A binder for this site on the BFN domain-containing protein from Acidobacteriota faces a mixed surface. Nonpolar valine, proline, leucine and tryptophan side chains lie among charged residues and polar backbone groups. Covering the former releases water favorably, while burying the latter costs energy unless they find new partners.

The target sequence is: MRKAAEHRPPVRMTVRALVMDPVSNMPVVILQDDDQTRLLPIWIGVCEANAISLVLEGVPTPRPMTHDLIRELLTATGFTVDHVLIHTLSDSVFLASIHLVNGTGEAREVDSRPSDALALALRTNSVILVDPDVLTKAVVSEPSQDEAIRSILERLRPEDLGEYEM

The starting design, a 66-residue minibinder built from five strands, is: RHYRKKVLAILFKDGSHLIITTEESDGEKHITVLFYNKNFQITETIEVDFEDGKKVRITVREYPVQ

Computed backbone of the complex, before any changes:
């Protein structure tokens, strides 16, 4: 078996949706690749979800949000966002980086939460990249919803079947 | 053994998807399944709780689509 890591480029993804997880009561940002074969769900905080939601819905704000200010500060200093990268999943926490460039080609890399990186990328129309190693824990299926239910039941042990509250 | 969390996302041809989360810690295991339709609206949740490898609770909820 060959090591694949050095030959696997980052995957371009887009923010497809912002949803609510009613079990944890936390927002979830859903990223999807260009081929629509992979999803990456990321649980985020409510404040960060609001920052993302405002951009996704095209809602103008009466006051600049923090991420709007960050964009303005970058512009004032001559830097632009080249891309953001979600590169690590460690202890169930995703890590991200914001990659900046200026007019002379000088590059900077800033550590970031995925939620902040995504909020900024949306405001700057920047490319969102995800390391394929982070995606190895996502499974994509082509089957119908009925096949999904069957697949879940097949993965549950027989002793997992029992009473349902409906 | 410490806390572990695994996440699995399955995307279906009709545009619907589900997200399965498994959490384990010290003899306890919790599985959550979130079902979303093609418009990213939650339609169903299933939670399964285990203690000492034995299923002790299943909770199924359905959500109206708007």

All structures and effects of edits here are inferred by computation, not measured. Each variant is compared with the parent sequence, meaning the best design so far, and an edit is carried forward only if it improves on that parent.

## Variant 1: G53Y

The G53Y variant is predicted to bind the target far worse than the parent sequence. Binder Gly53 sits in a loop with no steady target contact, and with tyrosine there the complex has no reliable arrangement. Glycine allows backbone angles that other residues resist, so the loop may need its flexibility or small size.

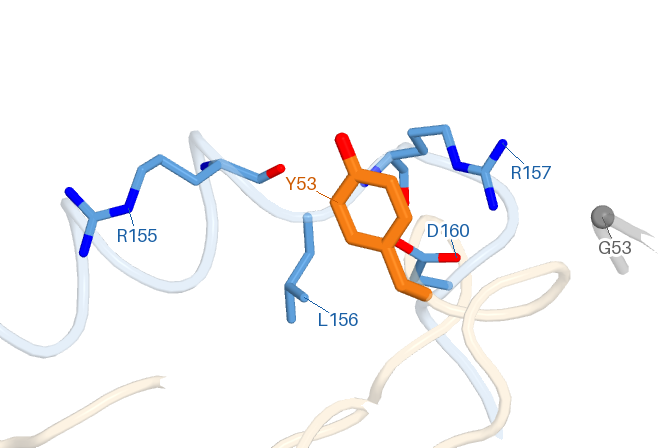
G53Y is laid onto the parent's pose near target Arg155, Leu156, Arg157 and Asp160, with the old side chain gray, the new one orange and target residues blue. These views use one predicted model apiece and draw its polar contacts as dashes; the text counts only contacts that most of the models share.

## Variant 2: T45V

T45V is expected to render the binder less potent at binding the target. Binder Thr45, in strand 4, rests against target Pro22 and Val23, whereas valine only grazes them. The binder shifts, bringing its Ile10 against target Ile149 and its Val48 against target Leu156, but these gains do not compensate. Valine nearly matches threonine in shape, which suggests that the hydroxyl matters.

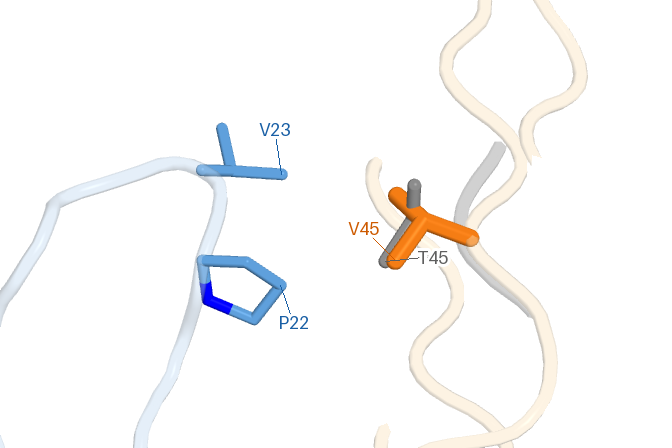
T45V is shown beside target Pro22 and Val23.

## Variant 3: L18I

Following L18I, the modelled complex shows impaired binding. Binder Leu18, in strand 2, has no consistent target partner, and the variant's placement is uncertain, so contacts do not explain the loss. Moving the branch point closer to the backbone may disturb local packing.

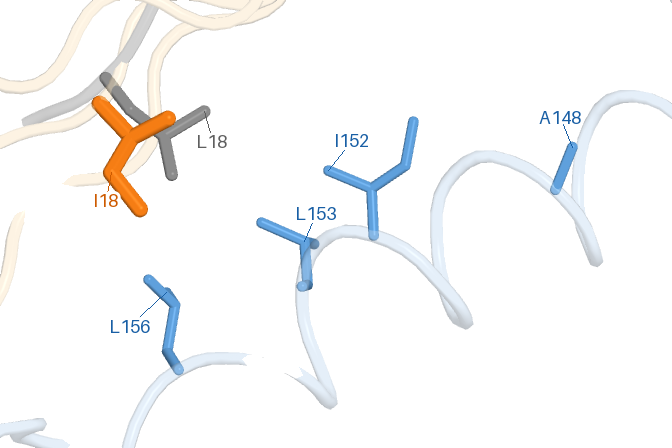
L18I is shown with target Ala148, Ile152, Leu153 and Leu156.

## Variant 4: L34F

Were the binder to take on L34F, the predicted result would be a large loss of binding. Binder Leu34, in strand 3, lies against target Asp21, but the phenylalanine variant finds no convincing fit. Both side chains are nonpolar, so the likely problem is the ring's size and flat shape.

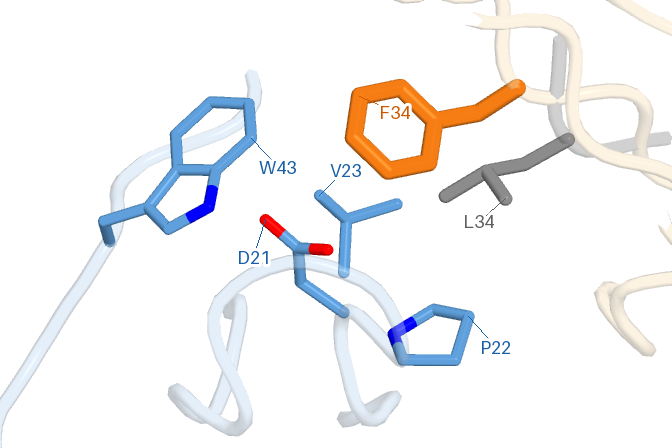
L34F is shown with target Asp21, Pro22, Val23 and Trp43.

## Variant 5: I19N

Adding I19N to the binder is expected to make binding much weaker. Binder Ile19, in strand 2, nestles against target Pro41 and Trp43, and with asparagine no dependable complex emerges. These two rings offer a largely nonpolar surface, which probably cannot repay an amide for the water it gives up.

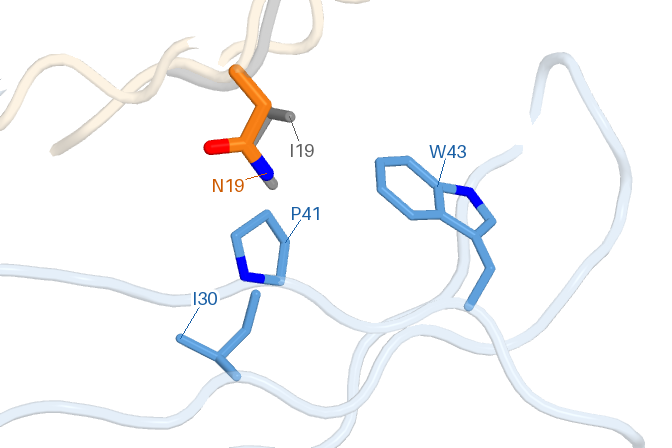
I19N is laid onto the parent's pose beside target Ile30, Pro41 and Trp43.

## Variant 6: I58K

The I58K variant is predicted to associate with the target more readily than the parent sequence. Binder Ile58, in strand 5, touches Gly162 and Tyr164 near the target's C terminus, while lysine holds no lasting contact. The binder repositions, and its Ile10 meets target Ile149.

The benefit may come from this new seating, or from a positive charge near an acidic stretch of the target, although Lys58 forms no steady salt bridge. I58K joins the parent sequence.

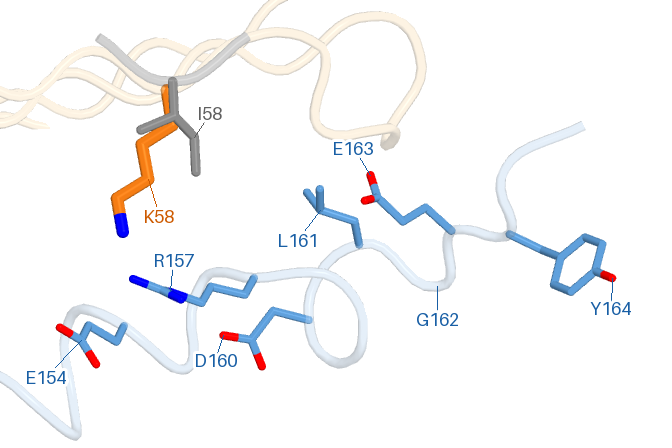
I58K is shown with target residues including Asp160, Gly162, Glu163 and Tyr164.

## Variant 7: I19Q

With I19Q, the binder is computed to bind the target far worse. Binder Ile19 still covers target Pro41 and Trp43 in the new parent, and the glutamine variant cannot be placed with confidence. Glutamine reaches farther than asparagine yet also fares badly, pointing to polarity as their shared problem.

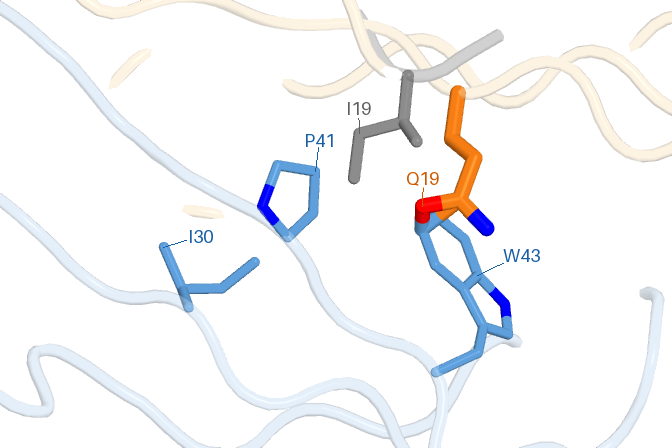
I19Q is shown with target Ile30, Pro41 and Trp43.

## Variant 8: L8I

L8I is predicted to leave the binder about as potent as the parent sequence. Binder Leu8, in strand 1, touches target Val139 in the starting design but has no steady contact in the current parent, and isoleucine merely brushes that valine. Exchanging similar side chains at such a marginal contact seems to matter little, and Leu8 stays.

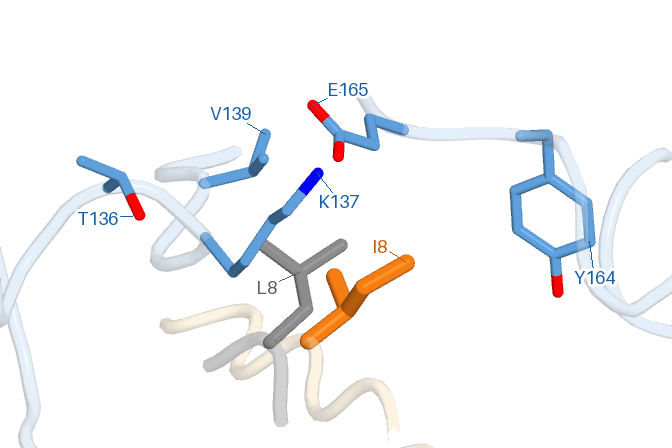
L8I is shown with target Thr136, Lys137, Val139, Tyr164 and Glu165.

## Variant 9: I42E

Following I42E, the complex shows severely impaired binding in the prediction. Binder Ile42 reaches from a loop to target Pro22, while the glutamate variant has no well-defined position on the target. Proline offers a hydrocarbon ring and no backbone NH, so it is probably a poor neighbor for a carboxylate.

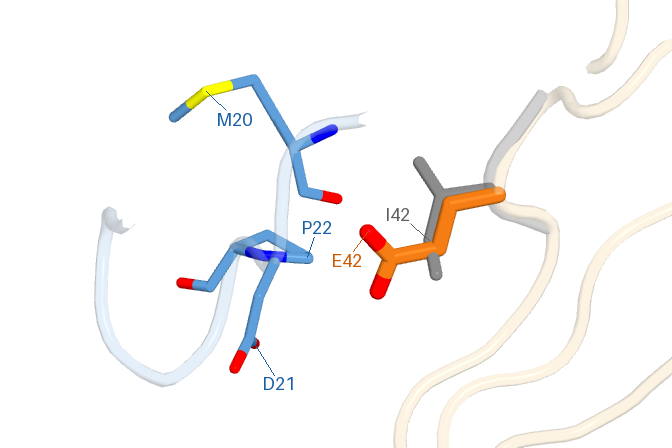
I42E is laid onto the parent's pose beside target Met20, Asp21 and Pro22.

## Variant 10: T45W

Were the binder to carry T45W, the expected result would be a steep loss of binding. Binder Thr45 fits against target Pro22 and Val23, but tryptophan leaves the docking unresolved. Like valine, it removes the hydroxyl, and its added bulk may explain why the penalty is greater.

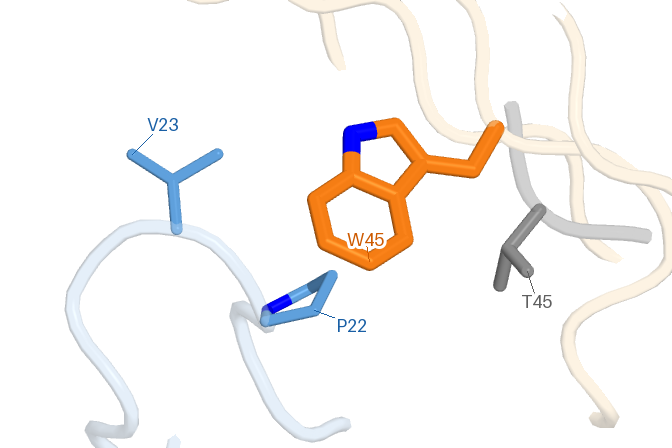
T45W is shown beside target Pro22 and Val23.

## Variant 11: K13M

Adding K13M is predicted to make binding far weaker. Binder Lys13, in a loop, has no persistent target contact in this parent, and the methionine variant yields no trustworthy pose. Direct contacts do not account for this, though losing a positive charge near target Glu142 could contribute.

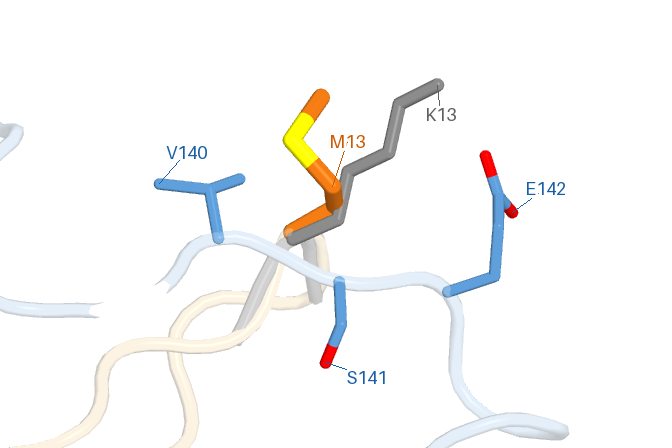
K13M is laid onto the parent's pose near target Val140, Ser141 and Glu142.

## Variant 12: F40D

The F40D variant is modelled as associating much less readily than the parent sequence. Binder Phe40 extends from a loop across target Arg16, Ala17 and Val19, and with aspartate no clear binding mode remains. An acid might seem a natural partner for the arginine, but the ring's broad nonpolar coverage appears to be worth more.

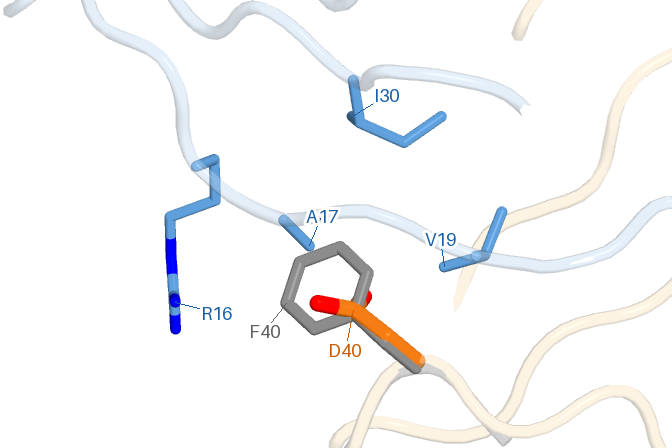
F40D is laid onto the parent's pose beside target Arg16, Ala17, Val19 and Ile30.

## Variant 13: L34P

The L34P variant is expected to bind the target far worse. The contact between binder Leu34 and target Asp21 gives way to a complex of uncertain geometry. Proline restricts the backbone and removes a hydrogen bond donor, so it may distort strand 3. Together with L34F, this suggests a need for both a regular strand and a moderately sized side chain.

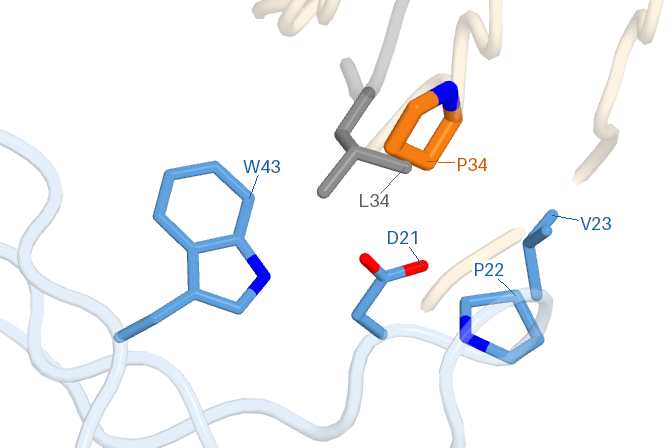
L34P is shown with target Asp21, Pro22, Val23 and Trp43.

## Variant 14: I31F

I31F is predicted to render the binder less potent at binding. Binder Ile31, in strand 3, makes no regular target contact, whereas phenylalanine reaches Ile149 and Ile152 in the target's helical region. The binder also moves, so accommodating the ring may compromise the fit elsewhere. A new contact does not guarantee a better interface.

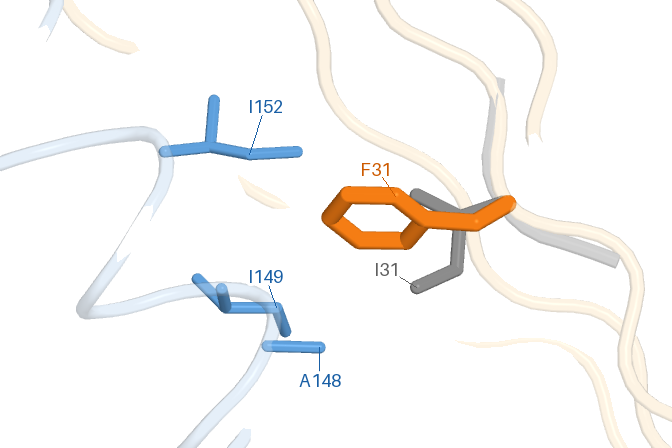
I31F is shown near target Ala148, Ile149 and Ile152, with the parent laid onto the variant's pose.

## Variant 15: H17F

Following H17F, the modelled complex shows improved binding. Binder His17, in strand 2, leans on target Leu39, and phenylalanine keeps that partner as the pose adjusts. A hydrocarbon ring probably suits leucine better than histidine does, since it has no polar nitrogens to strip of water. H17F joins I58K in the parent sequence.

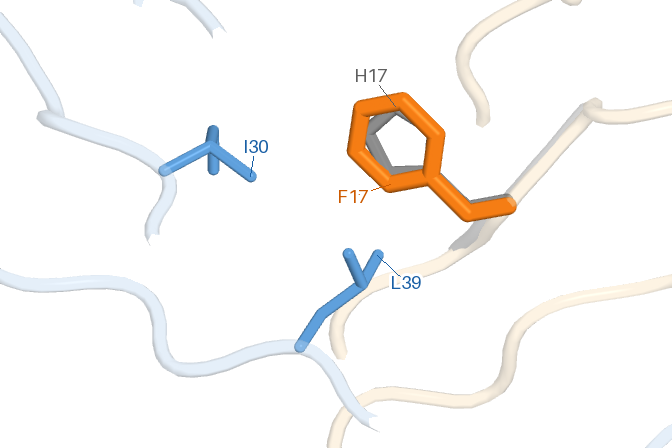
H17F is shown beside target Ile30 and Leu39.

## Variant 16: L11F

Were the binder to take on L11F, the computed result would be a loss of binding. Binder Leu11, in strand 1, contacts target Thr37 and Leu39, and its backbone forms a hydrogen bond with that of target Val139. Phenylalanine retains only the Leu39 contact.

In the shifted complex, binder Lys58 touches target Leu156 and hydrogen bonds to its backbone, without making up the difference. The larger ring may push strand 1 out of alignment with the target.

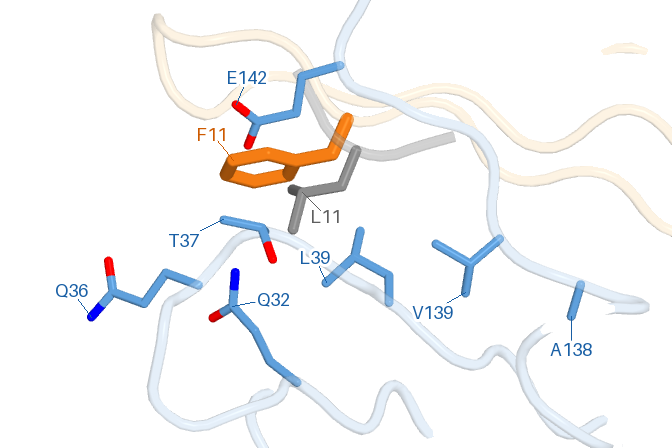
L11F is shown with target residues including Thr37, Leu39 and Val139.

## Variant 17: T45L

Adding T45L to the binder is expected to make binding weaker. Binder Thr45 contacts both Pro22 and Val23 of the target, but leucine keeps only Val23. As the binder shifts, its Thr32 and Glu47 lose that valine, while its Leu34 gains target Pro22 and its Phe12 gains target Leu161. With valine and tryptophan also disfavored, threonine's combination of compactness and polarity seems to suit this position.

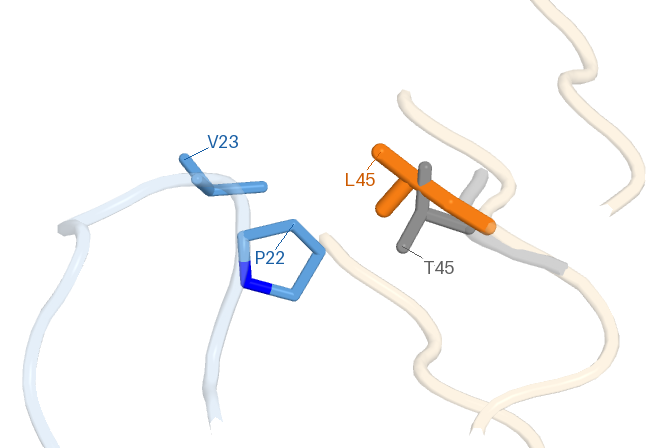
T45L is shown beside target Pro22 and Val23.

## The resulting design

The best design carries I58K and H17F and is predicted to bind far better than the starting design, with a confidently modelled interface.

Its sequence is: RHYRKKVLAILFKDGSFLIITTEESDGEKHITVLFYNKNFQITETIEVDFEDGKKVRKTVREYPVQ

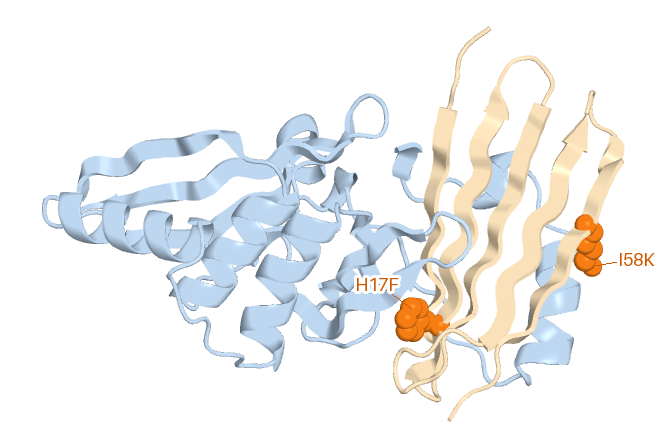
The whole final complex is shown with the target pale blue, the binder pale orange and the side chains from I58K and H17F as orange spheres.

## What this target wants from a binder

The predictions favor nonpolar side chains over the target's Leu39, Pro41 and Trp43. Binder Phe17 and Ala9 meet the leucine, Ile19 meets the proline and tryptophan, and Val7 adds to the tryptophan contact. Phenylalanine is preferred to histidine at position 17, and isoleucine to either amide at 19. Leucine at binder position 11 preserves the backbone hydrogen bond to target Val139.

Along the target's stretch from Arg16 to Val23, the favored binder residues are aromatic Phe40, aliphatic Leu34 and Ile42, and small, polar Thr45. Binder Tyr36 also contacts target Val19 and hydrogen bonds to the backbone of target Met20, though no edit tests it.

Lysine is favored at binder positions 13 and 58. In the final complex, Lys13 forms a salt bridge with target Glu142, while Lys58 helps without a steady partner.

The predictions argue against putting amides or acids on the nonpolar patches, proline at binder position 34, or bulky rings at positions 11, 31, 34, 45 and 53. Even conservative edits such as L18I and T45V carry a predicted cost, so the safer course is to match the chemistry of an existing contact while preserving the fit around it.